Biochemist: The target is the bacterial tRNA threonylcarbamoyladenosine biosynthesis protein TsaE: MRIELIDESMTRKLGKALARSCPEAPFLVTLTGNLGAGKSHLARAFLKKLGVTDAIPSPTYTLCETYLIRKQLTVSHMDLYRLEDPEELELMGFRDMLDRQGLLIEWPERAGPLLPAADLDLHLMWHDEGRLCALYAKSEKGEQWLDKLKVPKAE

The starting minibinder is: HLTFEQQVARLSTKMFYENNPHYGKGDYEVDADEDDEEAIAEMDRKFDRTQKLAMIYYAQALAELEALRAQ

Predicted structure:
């Protein structure tokens, strides 16, 4: 599935749409693409729509920001750009997070073999004056997620 | 092993942070309510400005890596 995002308002609307159809935890979403392609903006919109009321700092320098959204829903937003050694993920309890939480992971390739197949893989790329998001379902949960997704329209 | 596109993304991101060392520190601190349309619009414009700047470094990184492939 490919969605044209004419500006960052559309990137935000896509993040909200994904949150509206979001399955129960655990779930794994990977975000790939260049800096400035909209990964963090989509992630922020997703978290806000899920119910995060506090400030949403970028995890680029902290590696991981965790949100207790409600009973039975914890979501961690991770940015692995600055990850030096994948074993750092093991030390933070990454496998337990995969089993219990929703995860949004930017720069997932830095995790190497520690990262299982995502439920959704989102690839954001620059397209003309805007962005394009390619959404790939990698599991049955991901397929059902996309089936329920209400694709945002530019209006 | 990174794909060519991933190599370009990494190099361009390195160039971006080298020239903008304060980026990402507090940039995503947002008090914007979903009902505050002006704050939301300003946030969207901030991300759009980031895109324009990042595209400059992408073009540079792409040119450098394409030149290396041609050797």
């Amino acid at each position: 599935m490919r969605i044209e995002l004419i500006d960052e308002s559309m990137t935000r609307k896509l993040g909200k749409a994904l949150a509206r159809s979001c399955p129960e935890a655990p779930f794994l979403v990977t975000l790939t693409g260049n800096l400035g392609a909209g990964k963090s903006h989509l992630a922020r919109a997703f978290l806000k729509k899920l119910g995060v009321t506090d400030a949403i700092p970028s995890p680029t320098y902290t590696l991981c920001e965790t949100y207790l959204i409600r009973k039975q829903l914890t979501v961690s937003h991770m940015d692995l750009y600055r990850l030096e050694d994948p074993e750092e993920l093991e030390l933070m309890g990454f496998r337990d997070m995969l089993d219990r939480q929703g995860l949004l992971i930017e720069w997932p390739e830095r995790a190497g073999p520690l990262l299982p197949a995502a439920d959704l893989d989102l690839h954001l790329m620059w397209h003309d004056e805007g962005r394009l998001c390619a959404l790939y379902a990698k599991s049955e949960k991901g397929e059902q997620w996309l089936d329920k997704l209400k694709v945002p329209k530019a209006e | 092993h990174l794909t060519f596109e991933q190599q370009v993304a990494r190099l361009s991101t390195k160039m971006f942070y080298e020239n903008n060392p304060h980026y990402g520190k507090g940039d995503y601190e947002v008090d914007a309510d979903e009902d505050d349309e002006e704050a939301i619009a300003e946030m969207d414009r901030k991300f759009d400005r980031t895109q324009k700047l990042a595209m400059i470094y992408y073009a540079q990184a792409l040119a450098e890596l394409e030149a290396l492939r041609a050797q």

Structural biologist: All structures and outcomes here come from computation, not measurement.

Biochemist: Would I regret ordering the binder with Tyr17→Phe?

Structural biologist: Not really; predicted binding is about the same, so Tyr17 stays. In the first helix, either ring rests against target Leu35 and Tyr81, suggesting that the hydroxyl adds little.

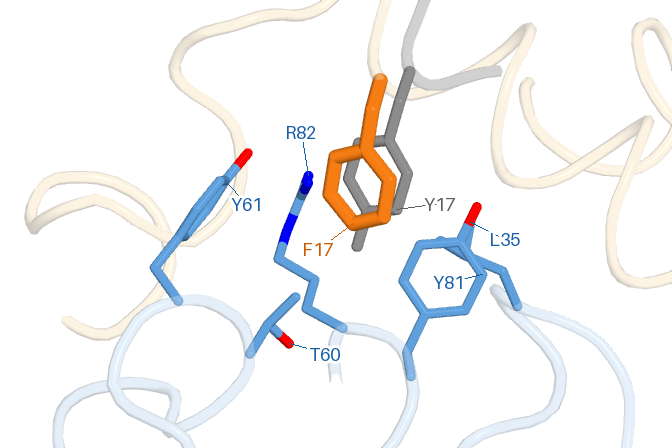
Tyr17→Phe near target Leu35 and Tyr81, with the old side chain gray, the new one orange and target residues blue. Here and below, any dashes link polar atoms that lie close in one sampled model; the discussion ignores those that don't recur across predictions.

Biochemist: What's Ala54→Gly likely to do to binding?

Structural biologist: Likely nothing, so alanine remains. Its methyl group, on the second helix, meets target Leu35 and Trp126, which glycine only grazes. Binder Thr13 and Tyr17 also leave target Leu35, though new contacts with target Thr60 and Gly36 may compensate.

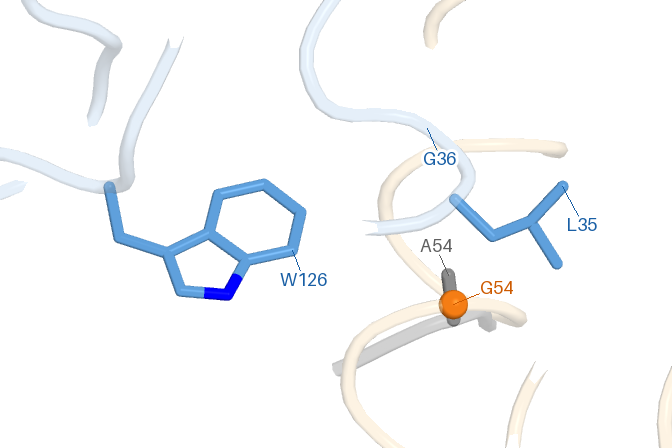
Ala54→Gly beside target Leu35, Gly36 and Trp126.

Biochemist: Should Arg10→Phe be considered a gain-of-binding replacement?

Structural biologist: Yes, it gains predicted binding and is carried forward. Arginine in the first helix puts a positive charge near target Arg110. Phenylalanine instead nestles against target Tyr81, Trp107, Glu109 and Arg110. Relieving repulsion and adding aromatic packing probably both help, even as binder Ala54 loses touch with target Trp126.

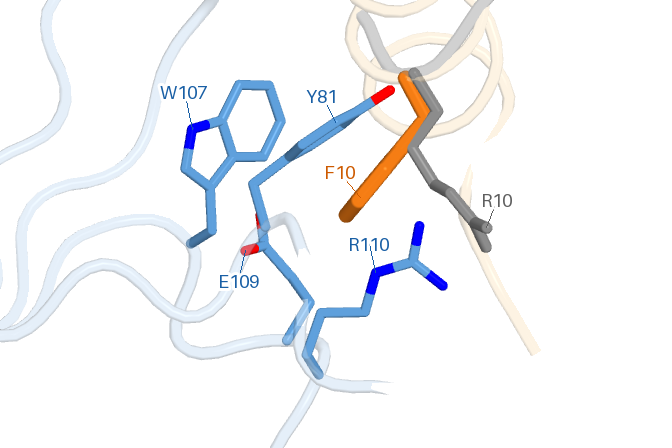
Arg10→Phe among target Tyr81, Trp107, Glu109 and Arg110.

Biochemist: Is binding gained or reduced with Phe47→His?

Structural biologist: Neither, by prediction, so Phe47 stays. From the second helix, phenylalanine touches target Glu8 and His41. Histidine gives up the former but adds a hydrogen bond to the latter, apparently an even trade.

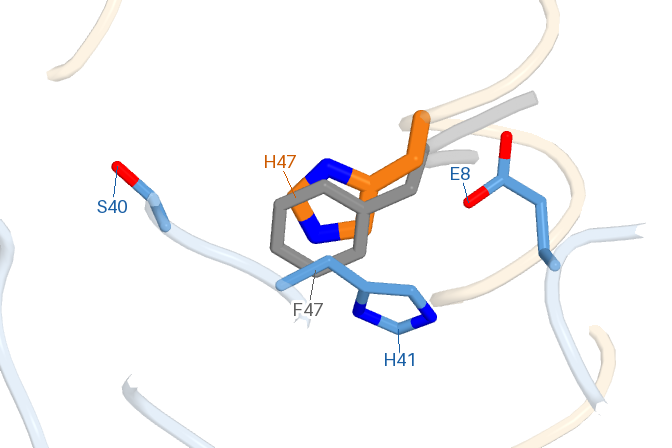
Phe47→His near target Glu8, Ser40 and His41.

Biochemist: Is the Lys25→Arg design a stronger binder than the best design so far?

Structural biologist: No, it's predicted to be equivalent and isn't kept. Both long, positive side chains reach from the binder's loop to lie against target Tyr61.

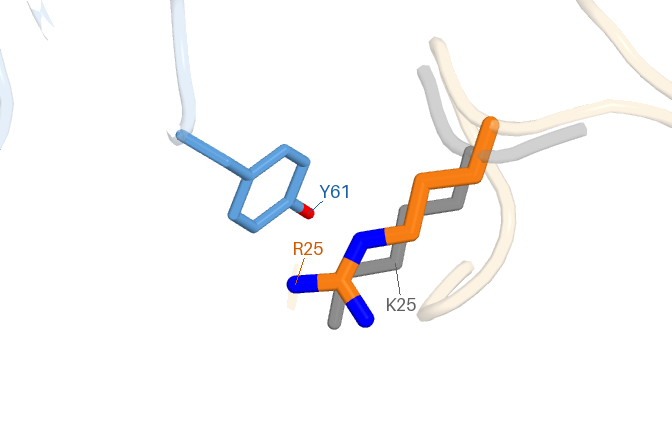
Lys25→Arg beside target Tyr61.

Biochemist: How would you classify Ala32→Trp with Gln51→His: enhancing, neutral or detrimental?

Structural biologist: Neutral for computed affinity, so neither is adopted. In the binder's loop, Ala32 only skims target Arg44, while Trp32 makes a backbone hydrogen bond to target Lys48. In the second helix, His51 preserves glutamine's hydrogen bond to target Arg131 and exchanges contact with target Gly36 for Trp126 and Gly130. Nearby, some packing against target Glu8 and Ser9 disappears.

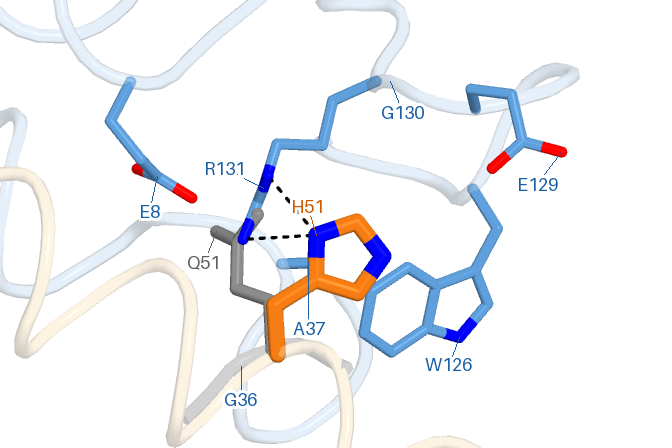
Gln51→His near target Trp126, Gly130 and Arg131.

Biochemist: Would I regret ordering Ser12→Asp, Phe47→Leu and Met55→Trp together?

Structural biologist: Probably; predicted binding gets far worse, and all are dropped. Beforehand, binder Ser12 in the first helix brushes target Asn34, binder Phe47 meets target Glu8 and His41, and binder Met55 in the second helix lies against target Trp126. The new design can't be placed reliably, so contacts don't reveal which replacement is responsible.

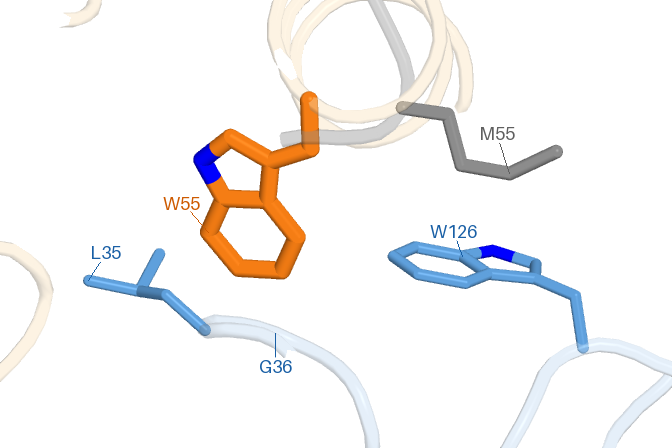
Met55→Trp laid onto the earlier design's pose, near target Leu35, Gly36 and Trp126.

Biochemist: What are Phe16→Ser and Tyr17→Phe likely to do together?

Structural biologist: They're expected to diminish binding greatly, and aren't kept. Both original rings in the first helix cover target Leu35, with the tyrosine also reaching target Thr60 and Tyr81. The new binding arrangement is uncertain. Since Tyr17→Phe alone is neutral in the starting design, I suspect the small, polar serine, though the replacements could interact.

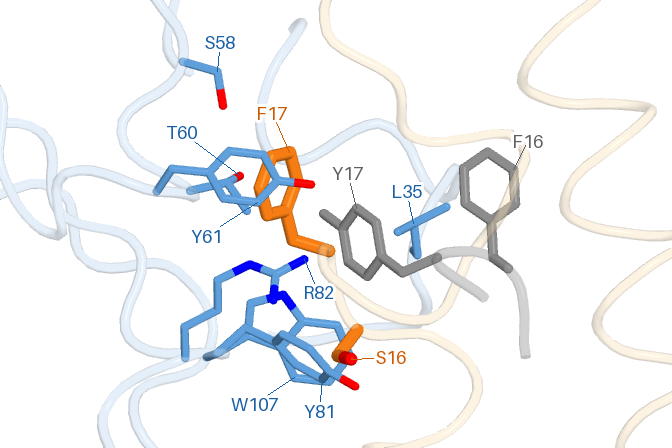
Phe16→Ser and Tyr17→Phe laid onto the earlier design's pose, near target Leu35, Thr60 and Tyr81.

Biochemist: Does combining Phe10→Gln, Tyr17→Arg and Lys25→Ala give a gain-of-binding design?

Structural biologist: No, it loses predicted binding and is set aside. It removes the ring beside target Trp107, the ring spanning target Leu35 and Tyr81, and the lysine against target Tyr61. Lost aromatic packing is a plausible cause, but there's no dependable model of this complex, and the effects can't be separated.

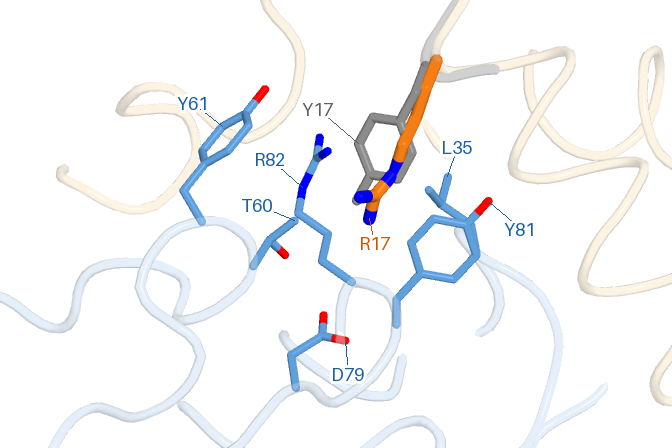
Tyr17→Arg near target Leu35, Thr60 and Tyr81.

Biochemist: Is binding gained or reduced with Met55→Lys?

Structural biologist: Gained, in the prediction, making this the best design so far. Like methionine, lysine lays its hydrocarbon stretch against target Trp126, but it also donates a hydrogen bond to the backbone of target Asp128. That may explain the gain, despite some lost packing at target Glu8, Ser9 and Arg12.

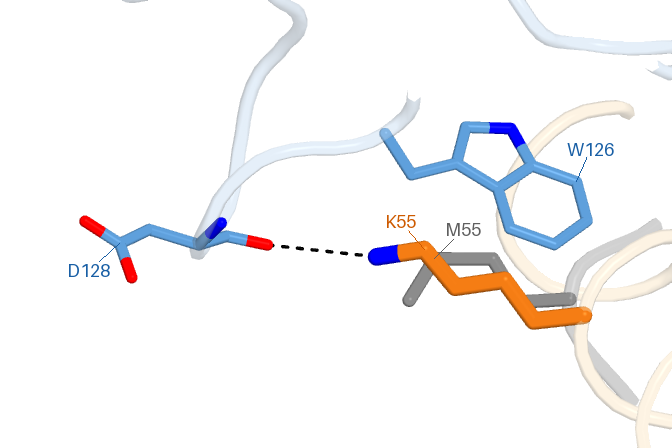
Met55→Lys beside target Trp126 and Asp128.

Biochemist: With Asp31→Pro, Asp48→Ala and Gln51→Ala, is the binder stronger than the best design so far?

Structural biologist: Yes, it's predicted to be stronger, and all three carry forward. In the binder's loop, Asp31 forms salt bridges with target Arg44 and Lys48; proline instead fits against target Lys48, Thr53, Asp54 and Ile56. Binder Glu29 and Ala32 gain backbone hydrogen bonds to target Ile56 and Lys48, respectively.

In the second helix, Ala48 touches target Glu8 without aspartate's like charge, while Ala51 contacts target Gly36 and gives up glutamine's hydrogen bonds to target Gly130 and Arg131. A stiffer loop and less repulsion could both contribute, but no single replacement earns the credit.

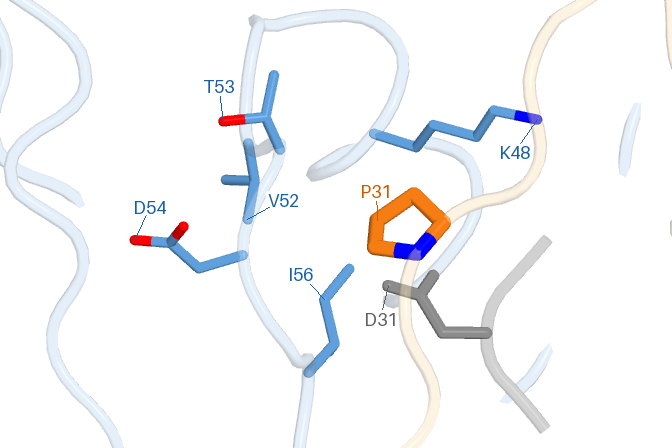
Asp31→Pro near target Lys48, Thr53, Asp54 and Ile56, with the old binder laid onto the new pose.

Biochemist: Is Tyr28→Met with Phe47→Ala enhancing, neutral or detrimental?

Structural biologist: Enhancing for modelled affinity, so both are kept. Methionine in the loop retains tyrosine's contacts with target Ala55 and Pro57, and binder Asp27 gains a backbone-to-backbone hydrogen bond with target Ser58. Binder Phe47 lies against target Ser40, His41 and Arg44, whereas alanine meets target Glu8 and His41. Less bulk may let the loop settle, though either replacement could be responsible.

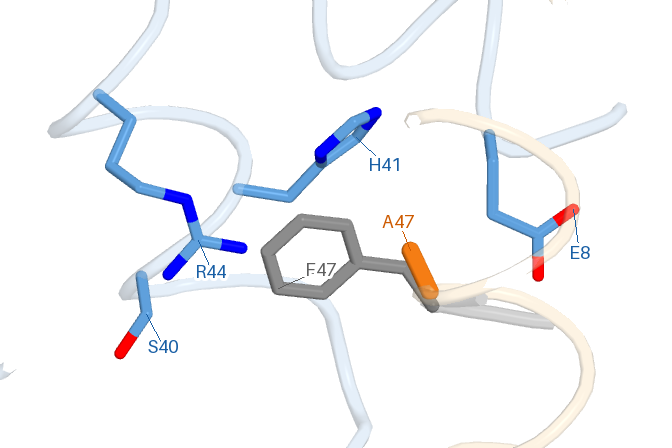
Phe47→Ala near target Glu8, Ser40, His41 and Arg44.

Biochemist: Is Glu29→Lys something I'd regret ordering?

Structural biologist: Probably; computed binding gets worse, so Glu29 stays. This loop glutamate forms a salt bridge with target Arg44 and pairs its backbone with target Ile56. Lysine does neither, only grazing target Ala55 and Pro57. Binder Asp27 and Met28 lose their contacts too, suggesting that reversing the charge unsettles this whole stretch.

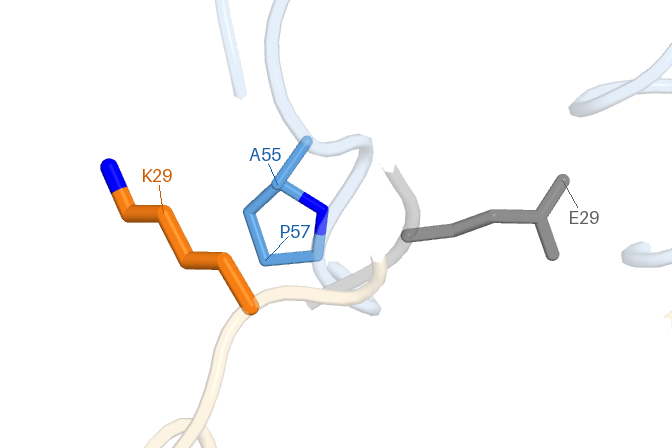
Glu29→Lys near target Ala55 and Pro57, with the old binder laid onto the new pose.

Biochemist: What are Glu29→Tyr, Pro31→Asp and Ala47→Phe likely to do to binding?

Structural biologist: Likely diminish it, according to the model, so none is retained. Tyrosine lies against target Arg44, Ile56, Pro57 and Ser58 but lacks glutamate's salt bridge and backbone bond. Aspartate loses proline's packing and scarcely reaches target Arg44 and Lys48, while phenylalanine trades target Glu8 for Ser40. Binder Asp27 and Met28 again let go, so a loosened loop may be the shared problem.

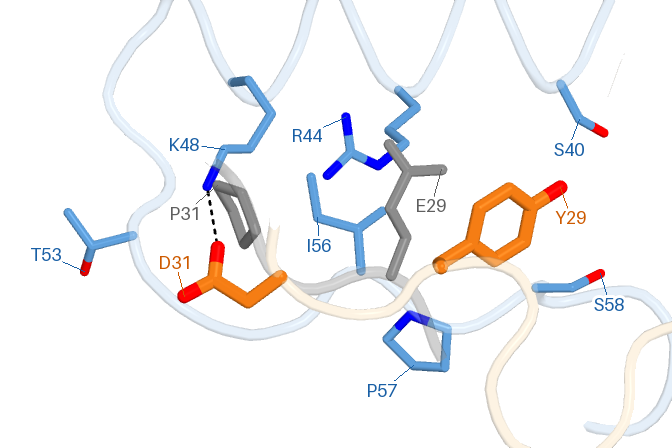
Glu29→Tyr and Pro31→Asp near target Arg44, Lys48, Ile56 and Pro57.

Biochemist: Should Lys14→Leu count as a gain-of-binding replacement?

Structural biologist: No, it loses predicted binding, and lysine stays. Either residue in the first helix makes a backbone hydrogen bond to target Tyr81. The bond between binder Asp27 and target Ser58 disappears, but other contacts form, so the interface offers no clear explanation.

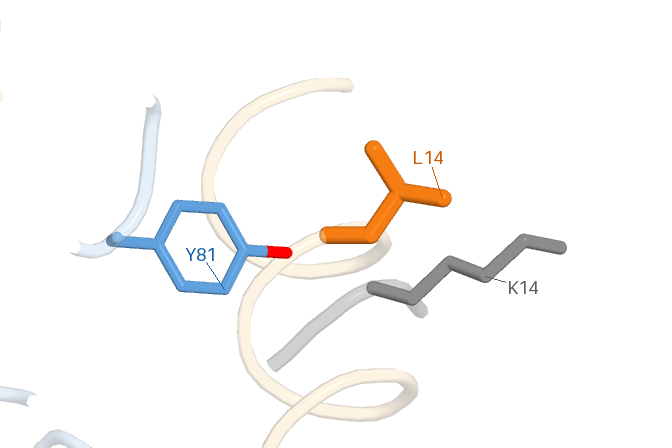
Lys14→Leu beside target Tyr81.

Biochemist: Is binding gained or reduced with Phe10→Ile?

Structural biologist: Reduced, by prediction, so Phe10 remains. Isoleucine still touches target Trp107 and makes a backbone hydrogen bond to target Tyr81, but loses the ring's packing against target Tyr81, Glu109 and Arg110. Being hydrophobic seems insufficient here; a broad, flat ring covers more of this patch.

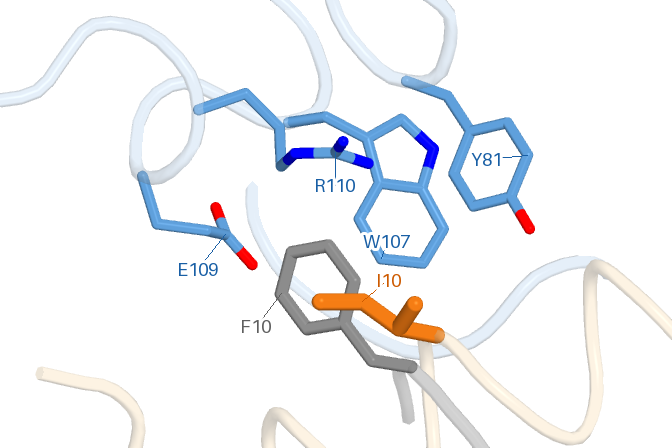
Phe10→Ile among target Tyr81, Trp107, Glu109 and Arg110.

Biochemist: Is the design with Gln6→Glu, Phe10→Arg and Ala32→Asp stronger than the best design so far?

Structural biologist: No, it's predicted to be far weaker and isn't adopted. In the first helix, Gln6 brushes target Glu109, while glutamate finds no lasting partner. Binder Arg10 keeps only target Trp107 from the ring's packing and brings a like charge near target Arg110. Binder Asp32 swaps alanine's backbone bond to target Lys48 for a salt bridge. The earlier results make Phe10→Arg my main suspect, though the others may contribute.

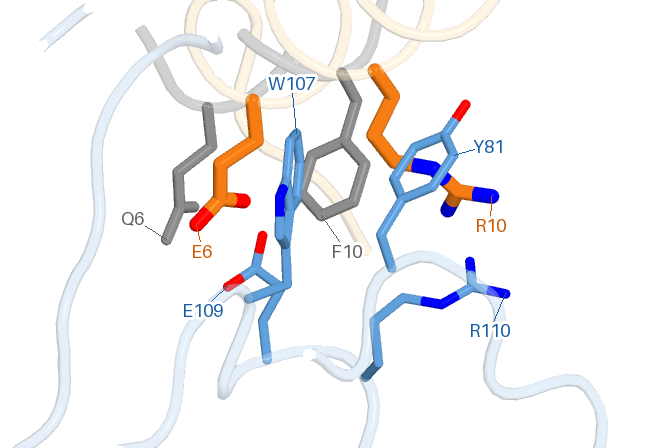
Phe10→Arg and Gln6→Glu near target Tyr81, Trp107, Glu109 and Arg110.

Biochemist: Which design is best overall?

Structural biologist: The one carrying Arg10→Phe, Tyr28→Met, Asp31→Pro, Phe47→Ala, Asp48→Ala, Gln51→Ala and Met55→Lys. Its predicted binding is far better than the starting design's, and its interface is modelled with confidence.

Its sequence is: HLTFEQQVAFLSTKMFYENNPHYGKGDMEVPADEDDEEAIAEMDRKAARTAKLAKIYYAQALAELEALRAQ

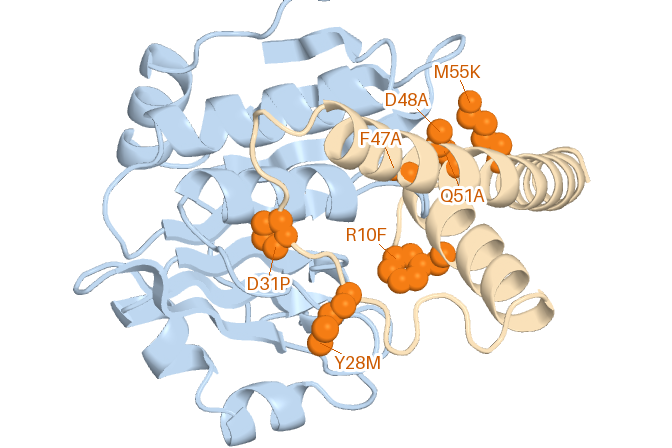
The whole final complex, with the target pale blue, the binder pale orange and side chains that differ from the start as orange spheres.

Biochemist: What does this target want from a binder?

Structural biologist: In the first helix, the predictions favor an aromatic ring at position 10, against target Tyr81, Trp107, Glu109 and Arg110. Binder Phe16 and Tyr17 cover target Leu35, with phenylalanine also acceptable at 17, and lysine is preferred to leucine at 14.

In the loop, they favor glutamate at 29 facing target Arg44, along with backbone pairing to target Ile56 and Ser58. Binder Met28 and Pro31 suit that arrangement, although their support comes only from combined replacements.

In the second helix, they favor lysine at 55 against target Trp126, though its hydrogen bond to target Asp128 is absent from the final model. Small alanines at 47, 48 and 51 fit too, again judged only in combinations. Binder Asp44 forms a salt bridge with target Arg12, but its importance is untested.

They argue against positive charges facing target Arg110 or Arg44, against stripping the rings from the first helix, and against loop replacements that disturb the backbone pairing.